Scientist: The target is a globin from Alphaproteobacteria: MHDDQIGLLETSFAELSTDRDAAAALFYERLFVLDPALKRLFGDTDMAGQGQKLFAALDLVVASLRHLDKVVPVLEQLAVRHVHYGVRDAHYATVGAALIETLSLYFGPRFSMELRRAWSDAYEVVAGVMIAAAHGVTAEADVAGNLLSRPAFAGAL

The starting minibinder is: SEEERWEEFKRFQEEAWERFQELYEKWKNGEADEEEEIELLALGLLLFGFPFNLYAIAARRRQQ

Structure prediction before any mutation:
């Protein structure tokens, strides 16, 4: 990712964080529209608590973006041993779509093509590592090869 | 078996969570070094990485 993309993410996330409860509610609303079966499984779950977990996750995503050359290899090692039970590749796409829709609704006309691209790219980095881990070690060579063939995959930005 | 895989997944989640909490407290207190900060970020992405746990929980509830 480019430094200007990371700057866009940091600035927009800081603004989004001033409205965290509303943004979290919007995200889960969009997620449940995209995957209604998931809503039924949540039942009486404390959605305010889920919103706090969402924002903790987003904070860590944004914080990791300037350190990806060091974070990604550690994440890969951990993810191989922590394959998420029952999570499929399509589930990552659904979560990504819900995130982008949330940002689009929150920022409205200010959600530029550049801002959309920046958030999509950041999500794809994390989702790509987790998807590769879920496919077992068979995808490990592709991720490692991409990192070695790109000057510091995360740091090249 | 599927039940054994689920128990293994839960155990790894618990271990990762305990390590995350340890590093998070060090980071809050300004006591984490660079390697510990990187590990904290990686564990955070693993544990909270854009509600991946939601689908794992949902899959488990469908088995019940």
């Amino acid at each position: 990712m480019h430094d200007d993309q990371i700057g866009l993410l940091e600035t927009s996330f800081a603004e989004l964080s001033t409205d965290r409860d509303a943004a979290a509610a919007l995200f889960y609303e969009r997620l449940f529209v995209l995957d209604p079966a998931l809503k039924r499984l949540f039942g009486d779950t404390d959605m305010a608590g889920q919103g706090q977990k969402l924002f903790a996750a987003l904070d860590l995503v944004v914080a990791s973006l300037r350190h990806l050359d060091k974070v990604v290899p550690v994440l890969e090692q951990l993810a191989v041993r922590h394959v998420h039970y029952g999570v499929r590749d399509a589930h990552y796409a659904t979560v990504g779509a819900a995130l982008i829709e949330t940002l689009s609704l929150y920022f409205g006309p200010r959600f530029s093509m550049e801002l959309r691209r920046a958030w999509s790219d950041a999500y794809e980095v994390v989702a790509g590592v987790m998807i590769a881990a879920a496919h077992g070690v068979t995808a490990e060579a592709d991720v490692a090869g991409n990192l070695l063939s790109r000057p510091a995959f995360a740091g090249a930005l | 078996s599927e039940e054994e895989r689920w128990e293994e997944f839960k155990r790894f989640q618990e271990e990762a969570w305990e390590r995350f909490q340890e590093l998070y407290e060090k980071w809050k207190n300004g006591e984490a070094d660079e390697e510990e900060e990187i590990e904290l970020l990686a564990l955070g992405l693993l544990l909270f990485g854009f509600p991946f746990n939601l689908y794992a929980i949902a899959a488990r509830r469908r088995q019940q």

Where do they meet?

Colleague: The binder's second helix lies along a largely hydrophobic site that includes target Val71, Leu75, Leu78 and Met130, while its first helix reaches target Arg81, His82 and Tyr85. All structures and effects on binding here are computed, not measured. Each step mutates the binder and is compared with the best design so far.

Scientist: Would dropping Leu46→Ile mean missing a better binder?

Colleague: Yes, it is predicted to bind better, so it stays. This second-helix residue retains target Leu75, Leu78, His82 and Met130 and adds Ala79 as the pose shifts. Isoleucine's branching may fit this pocket more closely.

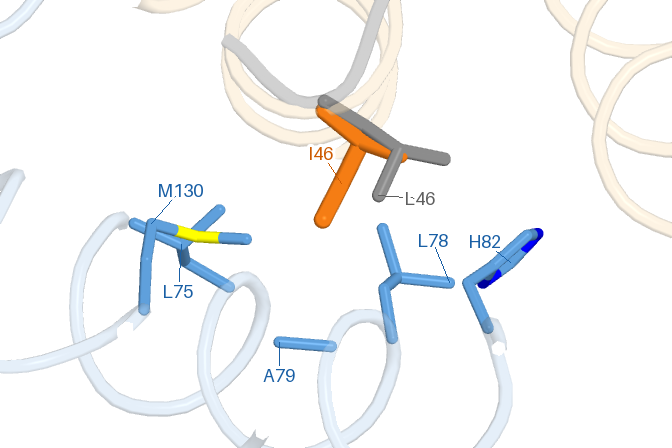
Leu46→Ile, old side chain gray and new orange, with target Leu75, Leu78, Ala79, His82 and Met130 in blue. Each close-up shows one of several predicted models, with close polar atoms joined by dashes; only those that persist from model to model count as bonds in the text.

Scientist: Is Ile46→Gln enhancing, neutral or detrimental?

Colleague: Strongly detrimental in the prediction, with no reliable placement of the binder. Burying a polar amide among the target's leucines and methionine is probably costly.

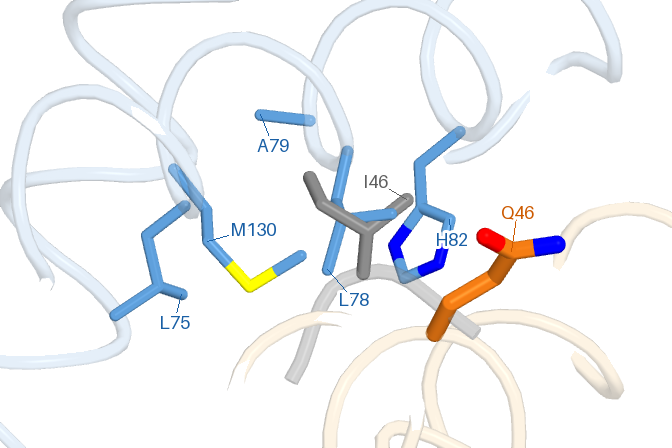
Ile46→Gln with target Leu75, Leu78 and Met130.

Scientist: Does Leu41→Lys hurt or help?

Colleague: It helps predicted binding and carries forward. Either side chain rests against target Ala63 and Val71, while binder Phe52 gains target Val87. Lysine may preserve the packing with its carbon chain while exposing its charge to water.

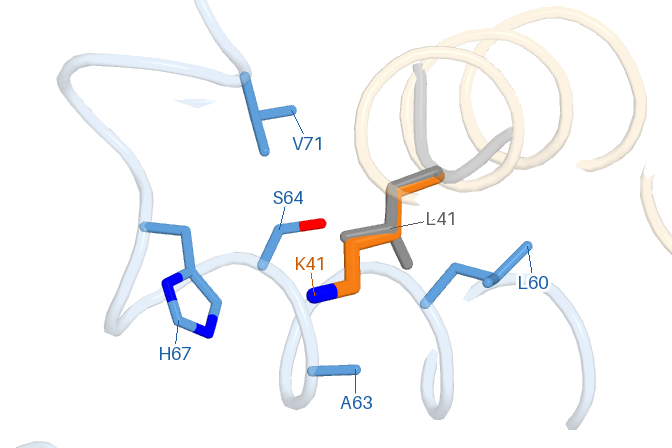
Leu41→Lys with target Ala63 and Val71.

Scientist: Briefly, how does Ala56→Tyr change binding?

Colleague: It sharply erodes modelled binding. Alanine, late in the second helix, sits against target loop residue Tyr85; tyrosine only grazes target Val87, and binder Phe9 also loses Tyr85. The ring may be too bulky here.

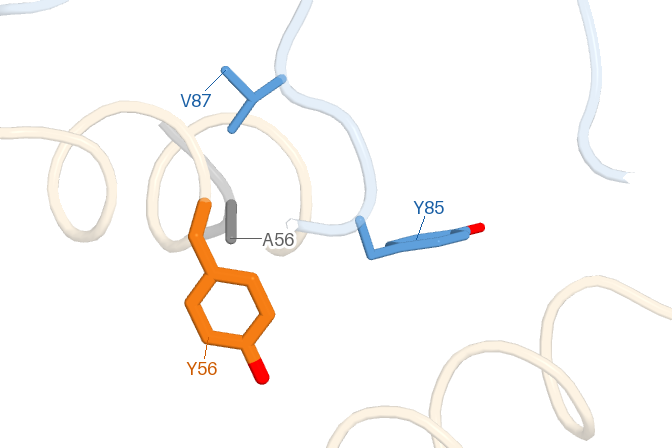
Ala56→Tyr with target Tyr85 and Val87.

Scientist: Would I miss a better binder by skipping Phe9→Ser, Lys41→Trp, Ala56→Phe and Arg62→Tyr together?

Colleague: No, predicted binding falls steeply, and no dependable pose emerges. The original residues touch target Tyr85, Ala63, Val71 and Leu41. Another ring at position 56 is suspect, but no mutation is isolated.

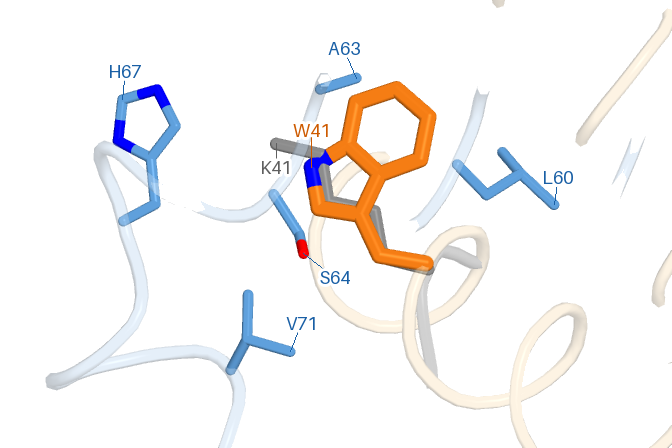
Lys41→Trp with target Ala63 and Val71.

Scientist: Classify the combination Phe9→Tyr, Ile38→Glu, Ile57→Val and Arg60→Pro.

Colleague: Highly detrimental to computed affinity, leaving the pose uncertain. Glutamate replaces a hydrophobic contact with target Val71 and Val74, and proline could disrupt the helix beside target Tyr85. Either might contribute.

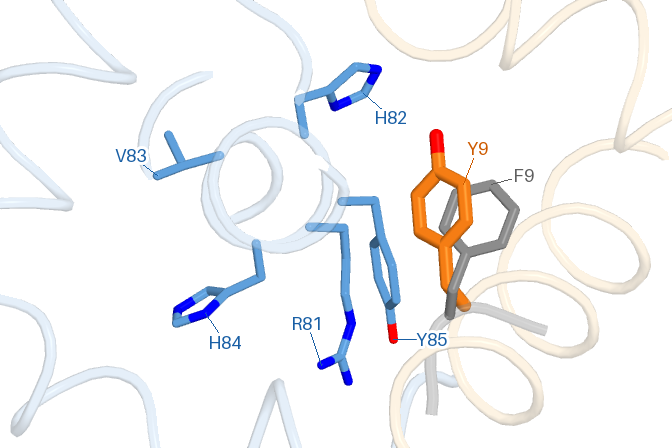
Phe9→Tyr with target His84 and Tyr85.

Scientist: Do Lys41→Asn, Phe52→Trp, Ala59→Thr and Arg60→Val together hurt or help?

Colleague: They hurt badly in the prediction. Binder positions 52, 59 and 60 all start against the target's Tyr85–Val87 loop, but without a trustworthy new pose, the cause is unresolved.

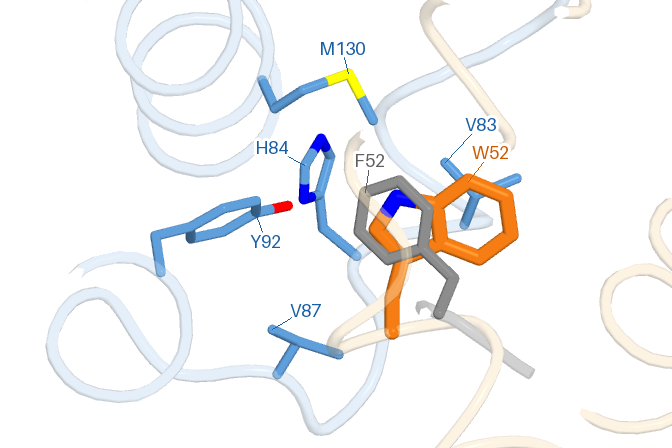
Phe52→Trp with target Val87, Tyr92 and Met130.

Scientist: What does Gly44→Ala do to binding?

Colleague: It greatly weakens predicted binding. Glycine, midway along the second helix, just brushes target Leu60; alanine contacts both Ala57 and Leu60. However, the pose shifts and binder Glu2, Arg5 and Trp6 lose target Tyr85, which may outweigh the local gain.

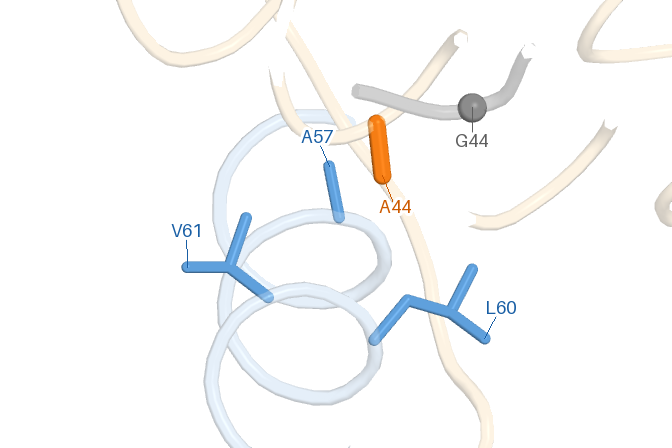
Gly44→Ala with target Ala57, Leu60 and Val61.

Scientist: If I drop Phe52→Ser, do I miss an improvement?

Colleague: No, it is expected to bind about the same, so phenylalanine stays. The ring contacts target Val87, Tyr92 and Met130, whereas serine hardly reaches His82 and Val87. That packing apparently adds little here.

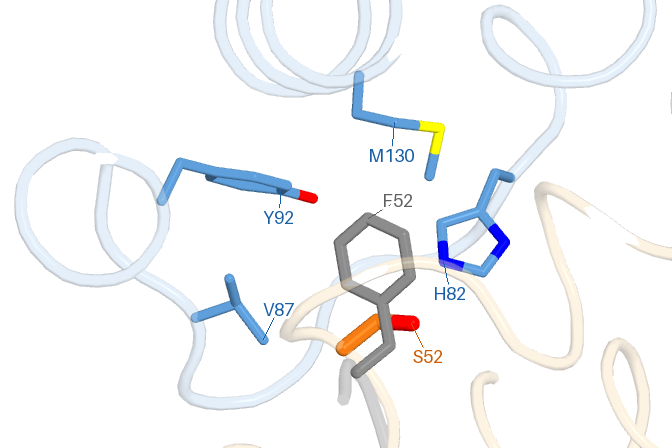
Phe52→Ser with target His82, Val87, Tyr92 and Met130.

Scientist: How would you classify Phe12→Asn?

Colleague: Neutral by prediction, and not retained. This first-helix residue exchanges packing against target Arg81, His82 and Val83 for hydrogen bonds with Arg81's backbone and with His82, seemingly an even trade.

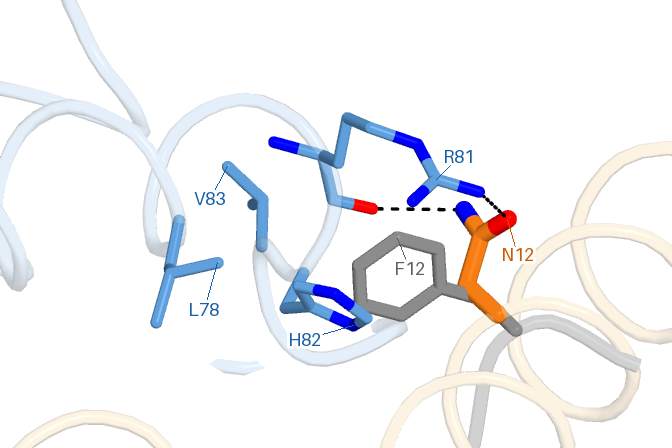
Phe12→Asn with target Arg81, His82 and Val83.

Scientist: Say whether Ala56→Gln hurts or helps.

Colleague: It hurts modelled binding. Glutamine loses target Tyr85 without finding a stable partner, and the pose shifts. As with tyrosine, this suggests the position prefers something small.

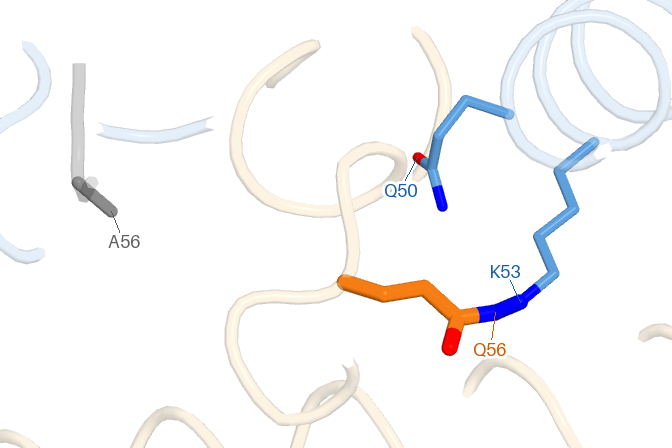
Ala56→Gln, with the old binder overlaid on the new pose, and target Gln50 and Lys53.

Scientist: How does Arg5→Ser change binding?

Colleague: It lowers predicted affinity. Arginine, early in the first helix, lies against target Tyr85, which serine seems too short to hold. The binder shifts, and its Glu2 and Trp6 lose that tyrosine too.

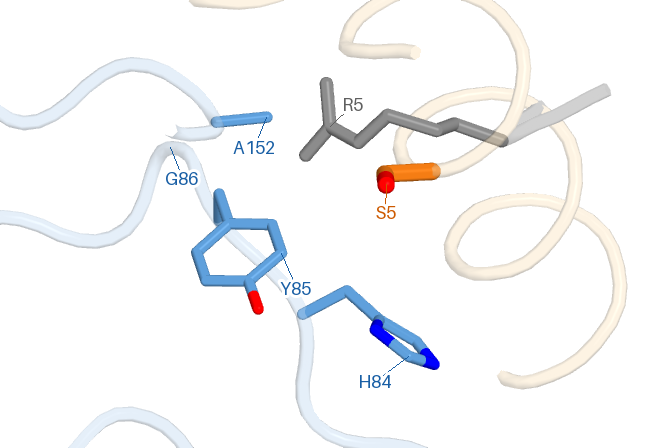
Arg5→Ser with target His84, Tyr85 and Gly86.

Scientist: Would omitting the set Phe20→Tyr, Ile38→Val, Leu54→Tyr and Arg62→Ile cost me a better binder?

Colleague: No, computed binding is far worse, with no convincing pose. Valine might weaken packing against target Val71 and Val74, or the tyrosine at 54 might crowd target Tyr28 and Phe42, but the effects cannot be separated.

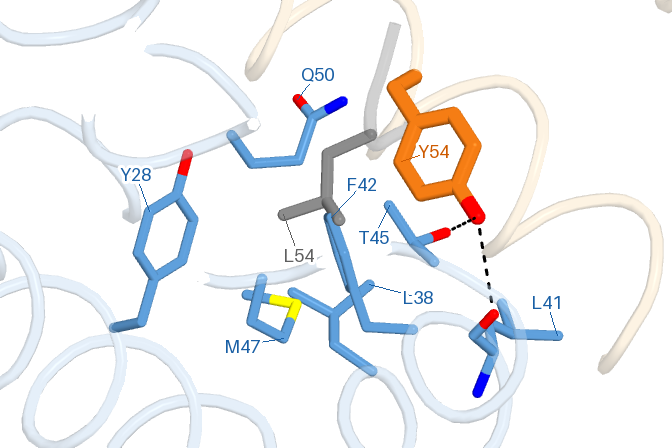
Leu54→Tyr with target Tyr28 and Phe42.

Scientist: Ile46→Tyr: enhancing, neutral or detrimental?

Colleague: Severely detrimental, as modelled. Tyrosine gains a hydrogen bond to target His82 but loses Leu75, and the binder moves. This pocket appears to prefer a compact aliphatic side chain.

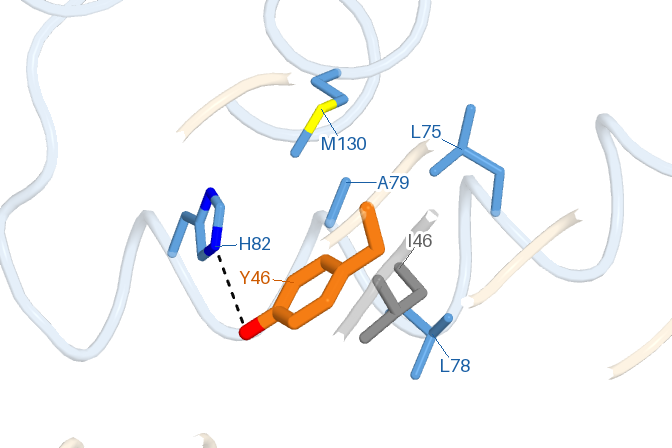
Ile46→Tyr with target Leu75, Leu78 and His82.

Scientist: Do Leu40→Ala, Gly49→Glu, Pro51→Leu and Tyr55→Leu hurt or help as a group?

Colleague: They help predicted binding, and all carry forward. In a shifted pose, Ala40 finds target Leu60, Glu49 reaches target Met130, and position 51 switches from target Val95 to Phe27. Leu55 gives up tyrosine's hydrogen bond to target Asp35 but lies against Asp35, Leu38, His91 and Thr94. Replacing glycine and proline may steady the second helix, though no single mutation can take credit.

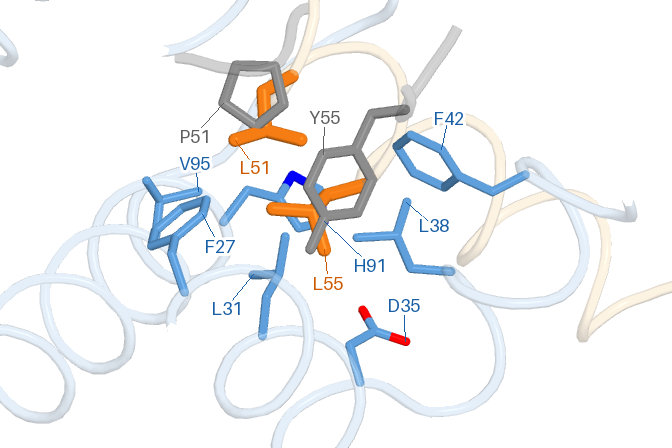
Tyr55→Leu and Pro51→Leu with target Phe27, Asp35, Leu38 and His91.

Scientist: Explain how Phe12→Arg, Gly44→Ala, Phe52→Ser and Ala59→Glu together change binding.

Colleague: They boost modelled binding and are kept. Where Ala59 skims target His91, glutamate hydrogen-bonds to it and forms a salt bridge with target Arg88. Arg12 hydrogen-bonds to target Arg81's backbone despite their like charges, and Ser52 keeps target Val87 and Tyr92 while losing Val95 and Tyr123. Ala44 again meets target Ala57 and Leu60; its earlier penalty may depend on the surrounding sequence and pose.

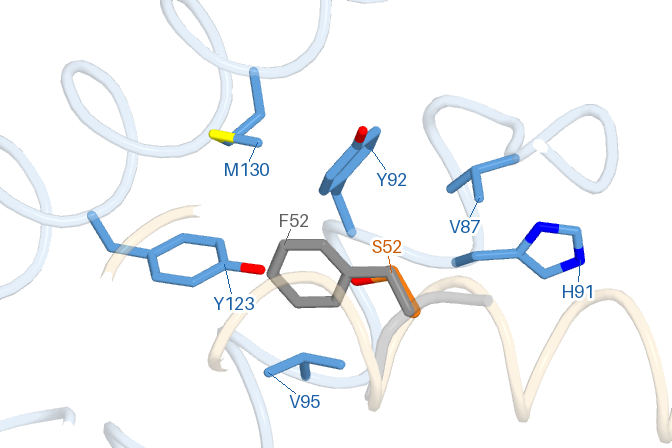
Phe52→Ser with target Val87, Tyr92, Val95 and Tyr123.

Scientist: Would leaving out Glu49→Val, Ser52→Met, Leu55→Met and Glu59→His mean missing a better binder?

Colleague: No, together they sharply reduce predicted affinity. Position 49 loses its hydrogen bond to target Tyr92, and 59 its links to target Arg88 and His91. The methionines' new contacts, including target Phe27 and Leu31, apparently cannot compensate.

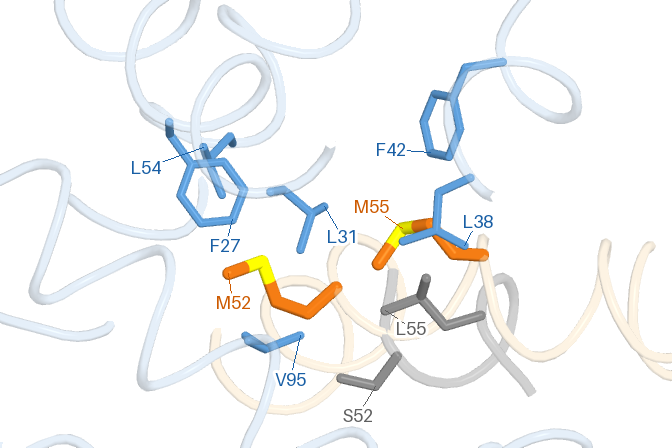
Leu55→Met and Ser52→Met, with the old binder overlaid on the new pose, and target Phe27, Leu31, Leu38 and Val95.

Scientist: Classify Lys41→Val, Glu49→Gly, Asn53→Ile and Glu59→Ile together.

Colleague: Very detrimental to computed binding. Val41 loses target Leu60 and Ala63, and Ile53 loses a hydrogen bond to target Tyr85's backbone. Both glutamates' polar contacts vanish again, suggesting, without proving, that they matter.

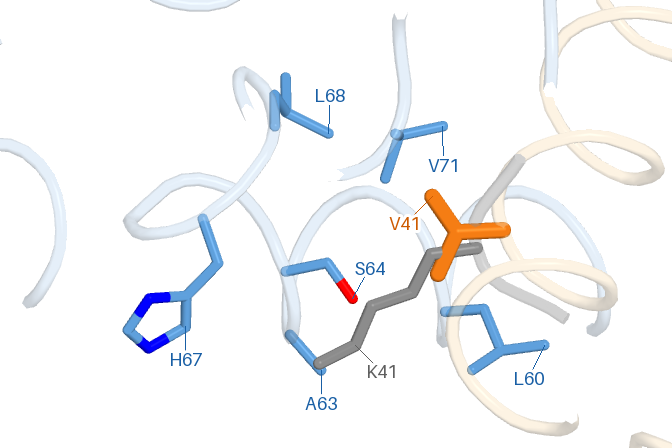
Lys41→Val with target Leu60, Ala63, Ser64 and Val71.

Scientist: Does pairing Leu45→Ile with Asn53→Glu hurt or help?

Colleague: It helps predicted binding, and both stay. Ile45 trades target Val61 for Met130 while keeping Leu75 and Val126. Glu53 retains target Val87 but loses the bond to Tyr85. Binder Ile46 also regains target Met130, and Glu49 hydrogen-bonds to target Tyr123, so a better central fit may explain the gain.

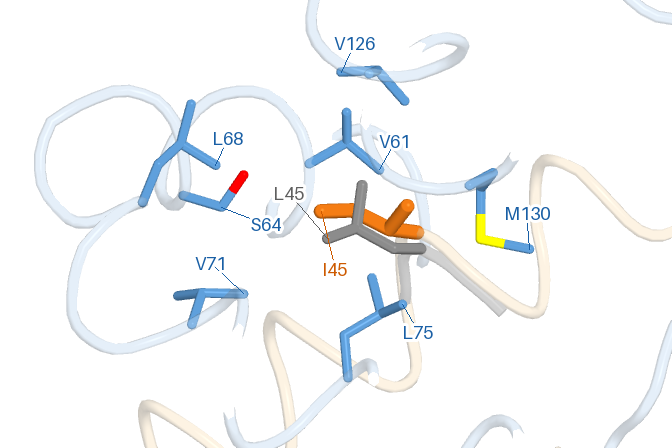
Leu45→Ile with target Val61, Leu75, Val126 and Met130.

Scientist: Which design is best overall?

Colleague: The one from that step, with a confidently modelled interface and far better predicted binding than the start: SEEERWEEFKRRQEEAWERFQELYEKWKNGEADEEEEIEAKALAIILFEFLSELLAIAERRRQQ

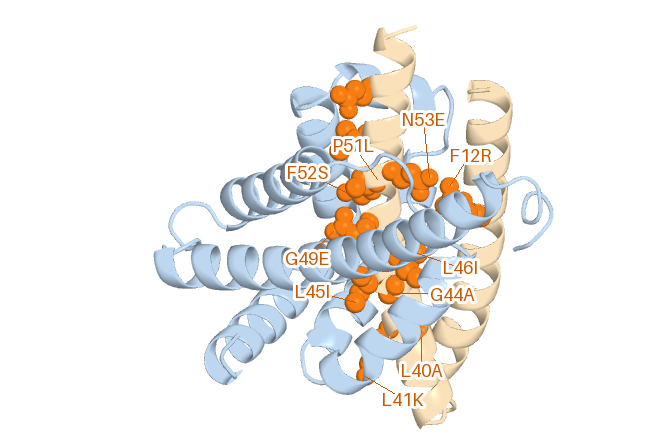
The final complex, target pale blue and binder pale orange, with side chains that differ from the start as orange spheres.

Scientist: What does this target want from a binder?

Colleague: The predictions favor a compact aliphatic center, with binder Ile45 and Ile46 against target Leu75, Leu78, Val126 and Met130. Single mutations support isoleucine at 46, lysine at 41 and a small alanine at 56, whereas 12 and 52 need not be aromatic.

Less directly, combined mutations favor binder Leu51 and Leu55 against target Phe27 and Leu38, and glutamates with polar partners: Glu49 by target Tyr92 and Tyr123, and Glu59 by target Arg88 and His91.

The predictions argue against glutamine or tyrosine at 46, larger residues at 56, shortening Arg5 while it holds target Tyr85, and combinations that remove both glutamates. They also caution against gaining one local contact at the price of others across the interface.